# Nanobody mutations at the surface of a putative pterin-4-alpha-carbinolamine dehydratase

Target, a putative bacterial pterin-4-alpha-carbinolamine dehydratase: MSDILDKNEIKENLDSLDGWIIKNNLLYKKFSFKTFMNAFSFMNIIADQSEKVDHHPKIINEYSTVEIELFTHSSSSITDKDFSLAKFIDNIYEEIFS

Starting nanobody (VHH): QVQLVESGGGSVQAGGSLRLSCAASGSTSFIILMGWFRQAPGKEREGVAALITINGRTYYADSVKGRFTVSLDNAKNTVYLQMNSLKPEDTALYYCAALQTGTDNKFDPTAYRYWGQGTQVTVSA

Here is the predicted structure of the unmutated complex.
């Protein structure tokens, strides 16, 4: 069960992240990589985590870039599940791909 | 799909050095993490060192920090473990392991999918 967040809670969570924005009511970030294979490895790691937590982003890949959109459809809102996955994604990007 | 072959093991006096090699072949494109593990007789397999292939970041068990260095030759798909100041307690069968996905614990052997057959390191007093 996802916790629905009010506008202040969304802003606080967003301020704790690096480079994520609210775009069309979606939690959004674009990532760039040195190679297509690095971008694909990034997506594979996200897919694995998404299956573990049963929460799946929209992933848009073009060559060496990946855009991530997070939203909780069952709640019709951005929830703490979205922010938790965003933090995981930031952590793996910083640790592995930066 | 990935084959790992260790080499470079042997016998050495305490205080000596050895360099282990782990050559990776096959479907190596998605390998994210290369790890070195060891298992002494009667003990559980333990993580020793790990390296992230994309950016070269390295991780070490506390027992080997300052003595062991892990490195990667991307052109050869080969990971090395330089072991200096060896102690009798370093005696073990050393394994190379590879992982294609993320893990919370780089020294958890159950997280790694591919394993070499091991190379013996024996350090005499």

The site was largely helical, with hydrophobic target residues (M37, F40, I45, I96, F97) lying beside polar N38 and acidic E94 and E95. The nanobody approached it with all three CDR loops. Residues are numbered sequentially along each chain, not by an antibody scheme.

All structures and binding effects described here were computed, not observed experimentally. Each round mutated the nanobody and compared the variant with the parent, the best design up to that point.

## CDR1 and CDR2 along the target helices

Round 1 made I32->V in CDR1, where isoleucine lay against target I45 and I96. The variant ranked about level with the parent and was not kept. Valine reached both residues, suggesting that the extra carbon of isoleucine added little here.

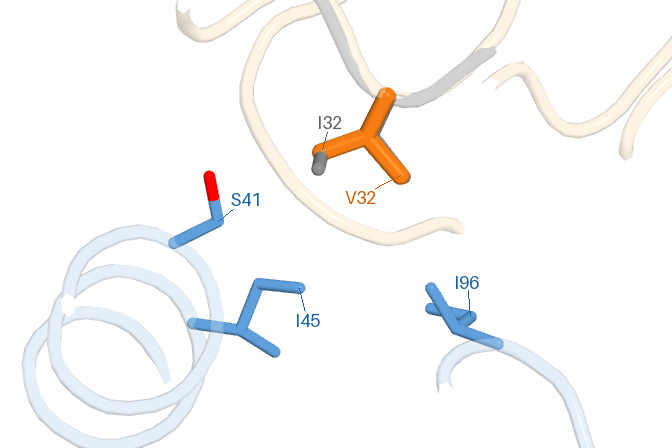
I32->V near target S41, I45 and I96, with the old side chain in gray, the new one in orange and target residues in blue. Dashes in these pictures mark polar contacts in a single prediction; the discussion ignores those that don't recur across predictions.

Round 2 tested R57->H in CDR2. The arginine rested on target E95 and hydrogen-bonded to the backbone of E94 and E95. Predicted binding was far weaker, and the variant could not be placed reliably. Histidine, shorter and mostly uncharged, probably could not replace a long cationic donor at this acidic helix end.

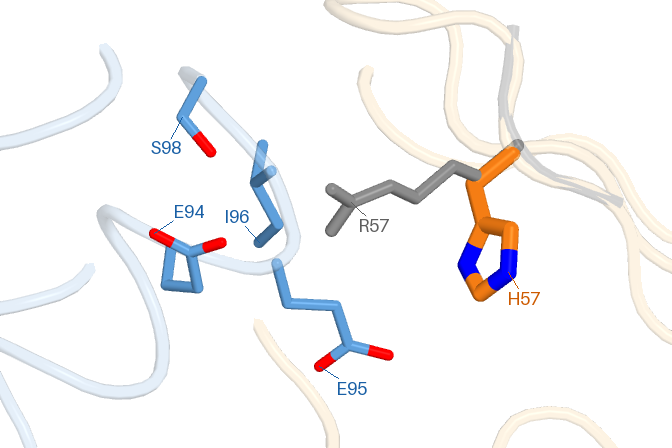
R57->H, overlaid on the parent's pose, with target E94, E95, I96 and S98.

Round 3 paired F30->M with N55->R. In CDR1, F30 lay on target M37 and F40; in CDR2, N55 touched target I96 and hydrogen-bonded to the backbone of E95 and I96. The pair scored far below the parent, with no dependable binding geometry. Arginine may have been too long for the close backbone bonds of asparagine, although the two mutations were not separated.

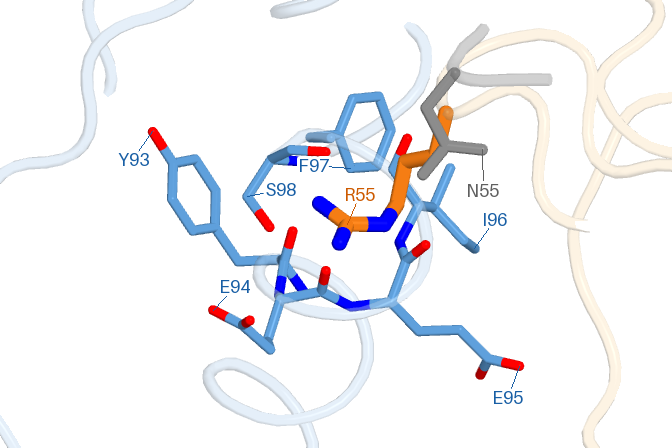
N55->R, overlaid on the parent's pose, beside target Y93 through S98.

In round 4, I32->V was combined with I54->P. I32 contacted target I45 and I96, and I54, in CDR2, contacted target N38, I96 and F97. This variant ranked much lower, and its placement was uncertain. Since valine alone had been neutral, proline or the pairing was the likelier cause, perhaps by constraining CDR2 in this parent.

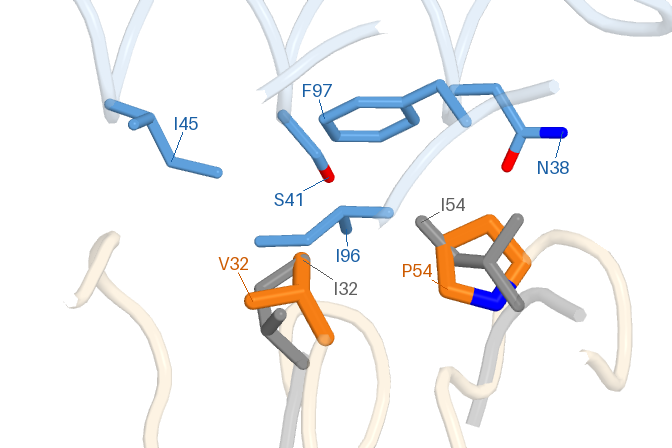
I32->V and I54->P with target N38, S41, I45, I96 and F97.

## CDR3 and the neighboring loops

Round 5 introduced Q100->D and D104->G in CDR3. Q100 only grazed target N44, and D104 had no persistent partner. The variant ranked higher and became the parent. Neither new residue held a contact with the target, while binder I32 lost target I96 and binder I54 lost target N38. The contacts did not explain the gain; a change in CDR3 conformation was one possibility.

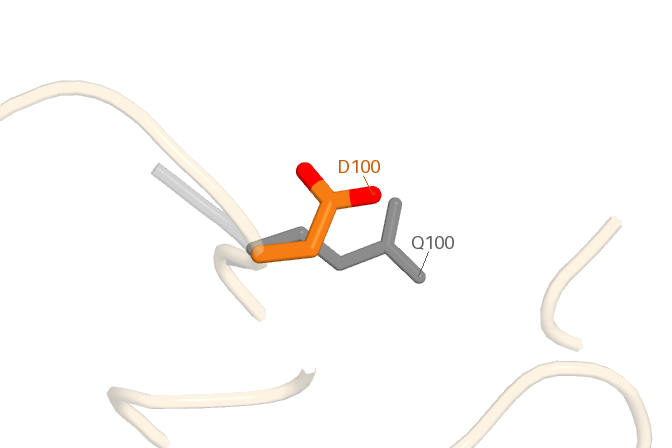
Q100->D, with no target residue close enough to be drawn.

Round 6 made I52->M in CDR2, with T101->D, G102->N and T103->D in CDR3. I52 lay against target E95 and I96, T101 hydrogen-bonded to the target N44 backbone, G102 skimmed target I45 and D48, and T103 rested on target F88. The set was expected to hurt binding severely and gave no trustworthy pose. New carboxylates near target D48 and the nonpolar F88 may have been poorly accommodated.

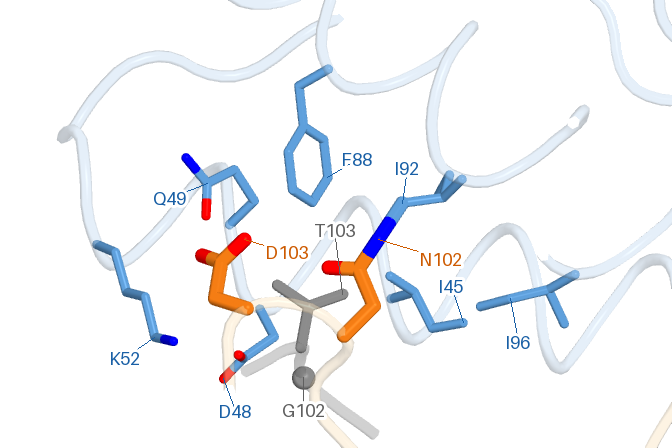
T103->D and G102->N with target residues including I45, D48, K52 and F88.

Round 7 combined F30->Y, I54->K, N55->L and R57->K. F30 covered target M37 and F40, I54 met target I96 and F97, and N55 and R57 bonded to the target backbone across E94 to I96. The variant fell far below the parent in rank and could not be positioned with confidence. Leucine lacks side-chain hydrogen bonds, and lysine at 54 brought charge to a hydrophobic patch; either could have contributed.

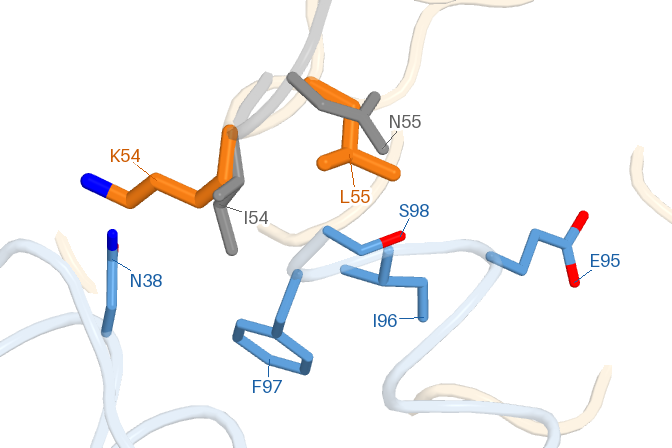
N55->L and I54->K, overlaid on the parent's pose, with target N38 and E95 through S98.

Round 8 tested T110->S at a CDR3 position with no stable target contact. Predicted binding was essentially unchanged, and the parent was retained. Serine also stayed clear of the target, so the missing methyl group probably mattered little.

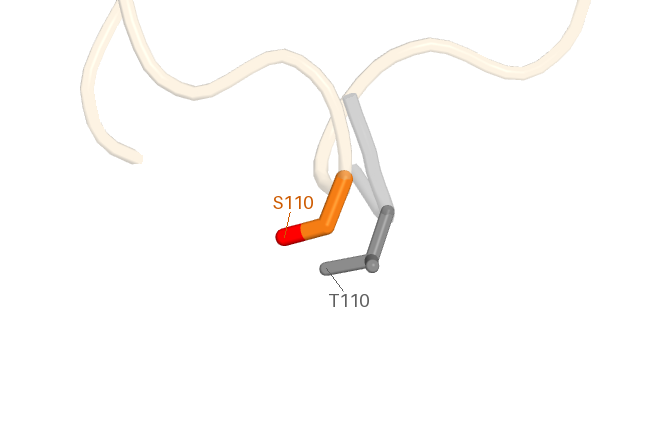
T110->S, with no target residue near enough to appear.

## CDR1 and the helix bearing target M37 and F40

Round 9 made F30->G, removing the ring that lay on target M37 and F40. The variant scored far lower. Glycine kept no contact with the target, and the nanobody shifted position. This single mutation suggested that a hydrophobic side chain at 30 helped anchor the complex.

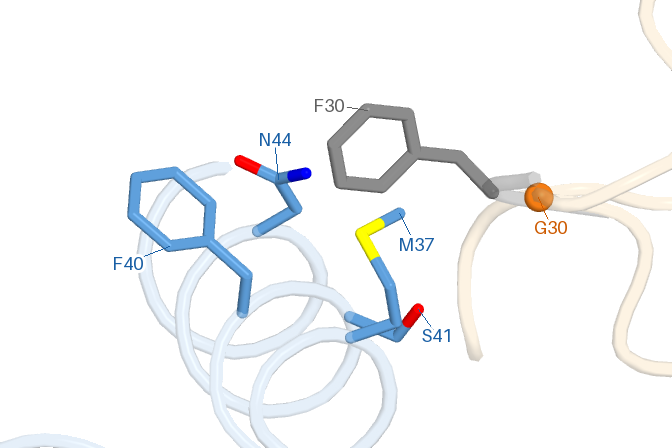
F30->G beside target M37, F40, S41 and N44.

Round 10 joined F30->S to G102->D, N105->S and K106->P in CDR3. F30 contacted target M37 and F40, G102 brushed target I45 and D48, N105 had no lasting partner, and K106 formed a salt bridge with target E95. Predicted binding was much weaker. D102 gained a salt bridge to target K52, but S30, S105 and P106 did not engage the target. The new ion pair apparently could not offset losing both the hydrophobic anchor and the bridge to E95.

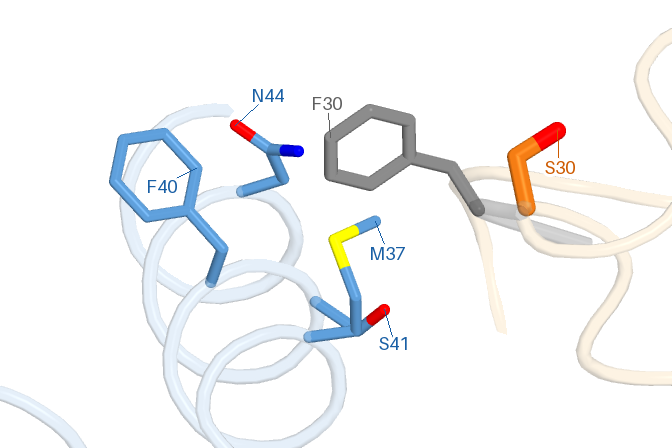
F30->S facing target M37, F40, S41 and N44.

Round 11 returned to I32->V, now in the parent carrying D100 and G104, where I32 touched target I45 but not I96. The mutation was expected to help and was carried forward. V32 reached both isoleucines. Binder F30 also gained target N44, I54 regained target N38 and T101 settled against target D48, while binder Y59 lost its hydrogen bond to target E95. The smaller side chain may have allowed closer seating with the altered CDR3, a benefit not seen in round 1.

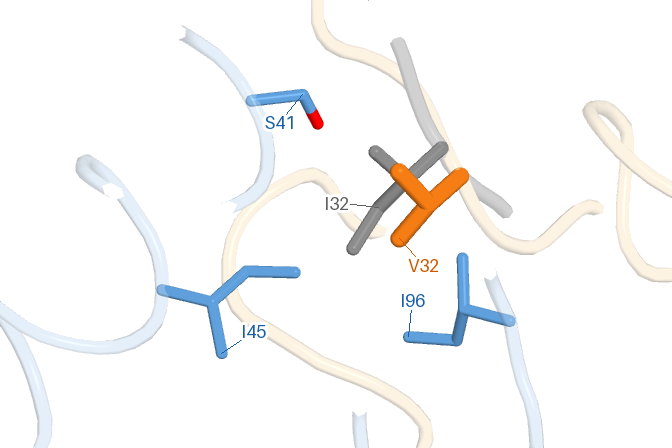
I32->V with target S41, I45 and I96.

## The loops around target I96 and N44

Round 12 comprised F30->I, I52->L, R57->Y and G102->F. F30 lay on target M37, F40 and N44, I52 touched target E95 and I96, R57 bonded to the target E94 and E95 backbone, and G102 lightly met target I45 and I96. The combination ranked far lower, with no well-defined pose. Crowding by phenylalanine at 102 and loss of the charge at 57 were both plausible causes.

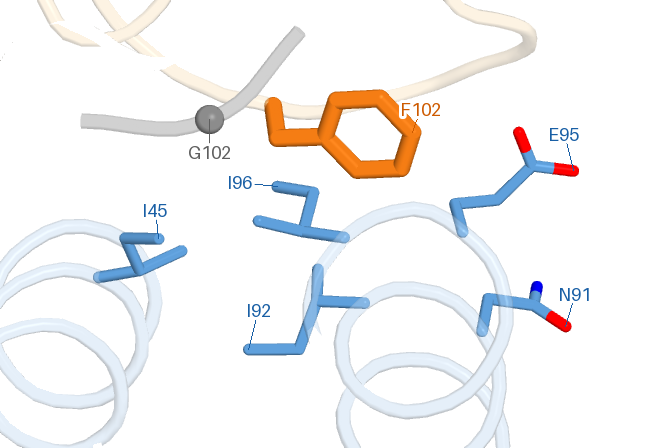
G102->F among target I45, N91, I92, E95 and I96.

Round 13 made I54->S, N55->R, T101->L and T103->R. I54 contacted target N38, I96 and F97, and N55 bonded to the target backbone at E95, I96 and S98. T101 lay against target D48, while T103 touched target I96 and hydrogen-bonded to E95. The variant scored well below the parent, a large drop, and its placement was unreliable. Serine offered less nonpolar surface, and the arginines may have overfilled spaces suited to small polar residues.

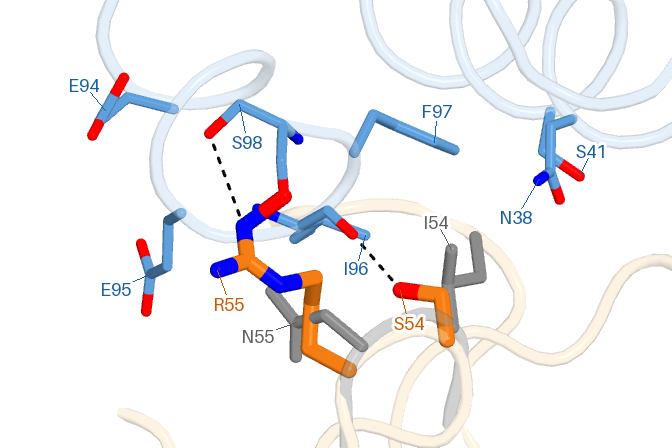
N55->R and I54->S near target N38, S41 and E94 through S98.

Round 14 tested I54->Y, N55->L, D100->F and T101->D. I54 and N55 had the same partners as in round 13, the D100 backbone hydrogen-bonded to target N44, and T101 adjoined target D48. These mutations were expected to hurt greatly, and no convincing pose emerged. Likely liabilities included the missing amide at 55 and repulsion between binder D101 and target D48.

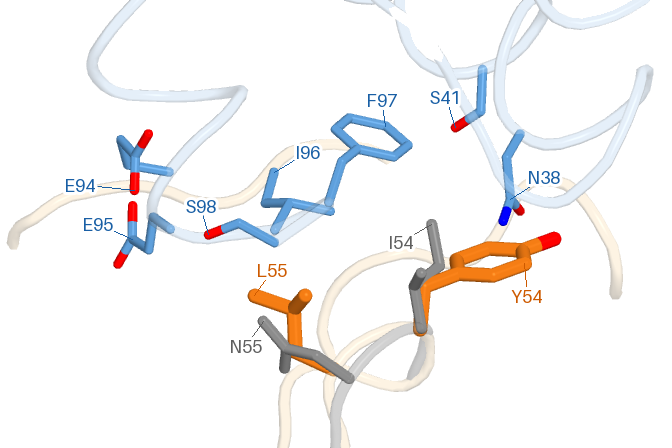
I54->Y and N55->L, overlaid on the parent's pose, with target N38, S41 and E94 through S98.

Round 15 brought together F30->M, R57->K, D100->Y and T101->V. F30 spanned target M37, F40 and N44, R57 bonded to the target E94 and E95 backbone, D100 made its backbone bond to target N44, and T101 touched target D48. Predicted binding was far weaker. M30 kept only target M37, K57 grazed target E95, Y100 lost contact, and V101 just reached target N44 and D48. Binder Y59 regained its bond to target E95, but T103 left E95 and N55 lost its bond to target S98. The decline probably reflected loosening across all three loops.

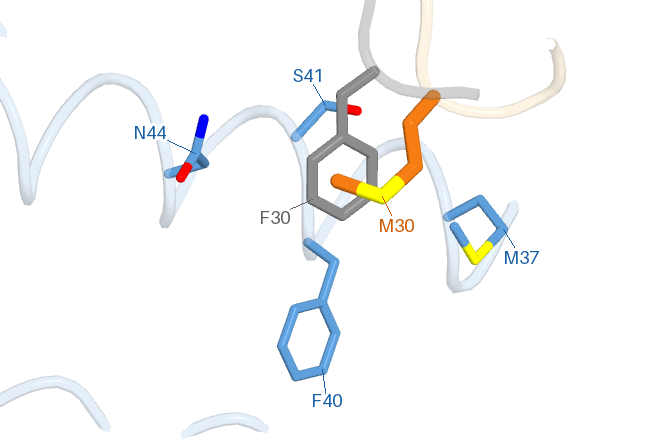
F30->M against target M37, F40, S41 and N44.

Round 16 combined F30->L, I54->P, R57->K and L99->D. F30 spanned target M37, F40 and N44, I54 contacted target N38, I96 and F97, R57 bonded to the target E94 and E95 backbone, and L99, in CDR3, had no steady partner. The variant scored above the parent and replaced it. L30 lay on target F40 and S41, P54 kept target I96 and F97, K57 bonded to the target E94 backbone, and D99 made no lasting contact. Binder T103 moved onto target F88 and lost its bond to E95; V32 lost target I45, and I52 lost target E95.

The replacements at 30, 54 and 57 preserved each position's hydrophobic or cationic character, but the contacts did not account for the gain, and no mutation could be credited alone. P54 and K57 had both appeared in much poorer variants, so their effects likely depended on the surrounding sequence.

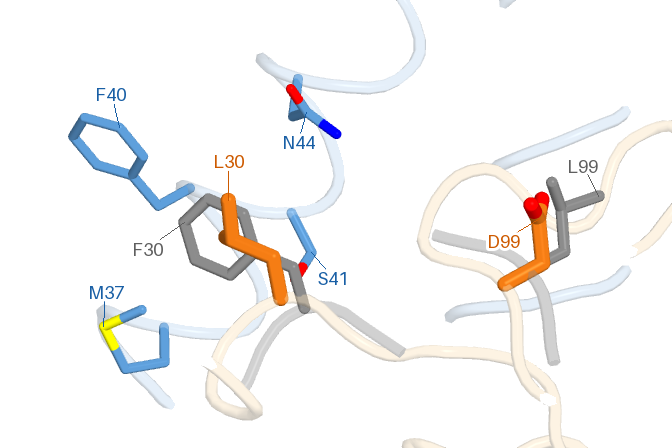
F30->L and L99->D with target M37, F40, S41 and N44.

Round 17 paired L30->K with D100->I. L30 rested on target F40 and S41, and the D100 backbone bonded to target N44. The pair ranked far below the parent. K30 only brushed target M37 and S41, and I100 brushed target N44 and I45 without the hydrogen bond. Binder S29 picked up target M37, while T101 lost target D48. Lysine probably suited the hydrophobic patch poorly, and isoleucine may have displaced CDR3.

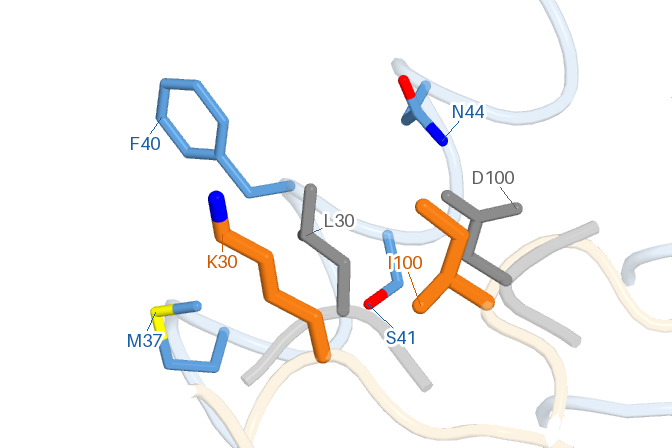
L30->K and D100->I beside target M37, F40, S41 and N44.

Round 18 made N55->Y. The asparagine touched target I96 and hydrogen-bonded to the backbone of E95, I96 and S98. Predicted binding weakened sharply, and the pose became uncertain. A bulky ring presumably could not reproduce the bonds of the compact amide, consistent with the poor rankings of every variant carrying arginine or leucine here.

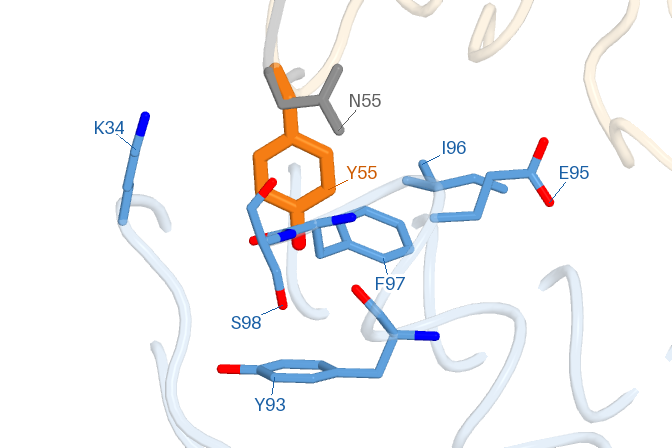
N55->Y, overlaid on the parent's pose, with target K34, Y93 and E95 through S98.

## The interface as a whole

The best design came from round 16 and carried F30->L, I32->V, I54->P, R57->K, L99->D, Q100->D and D104->G. It ranked far above the starting nanobody, and its interface was predicted with confidence.

Final nanobody: QVQLVESGGGSVQAGGSLRLSCAASGSTSLIVLMGWFRQAPGKEREGVAALITPNGKTYYADSVKGRFTVSLDNAKNTVYLQMNSLKPEDTALYYCAADDTGTGNKFDPTAYRYWGQGTQVTVSA

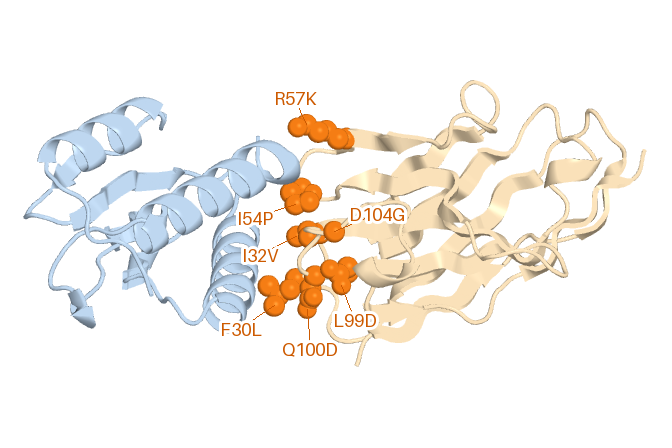
The final complex, with the target in pale blue, the nanobody in pale orange and side chains that differ from the start as orange spheres.

The predictions favored compact nonpolar side chains around target I96, supplied by binder V32, I52 and P54, with leucine or phenylalanine at 30 covering target F40. At the target's helix end, they favored asparagine at 55 and a long cationic residue at 57 for backbone hydrogen bonds, alongside the salt bridge from binder K106 to target E95. In CDR3, the preferred design held target N44 through the D100 backbone and set small threonines at 101 and 103 against target D48 and F88.

Single mutations argued most clearly against glycine at 30, tyrosine at 55 and histidine at 57. Combined mutations gave less certain warnings against polar or charged residues at 30, large hydrophobic residues at 100, aspartate at 101 and bulk at 102. Valine at 32 and proline at 54 were favored only in particular backgrounds, so a substitution set aside in one parent could merit another test in the next.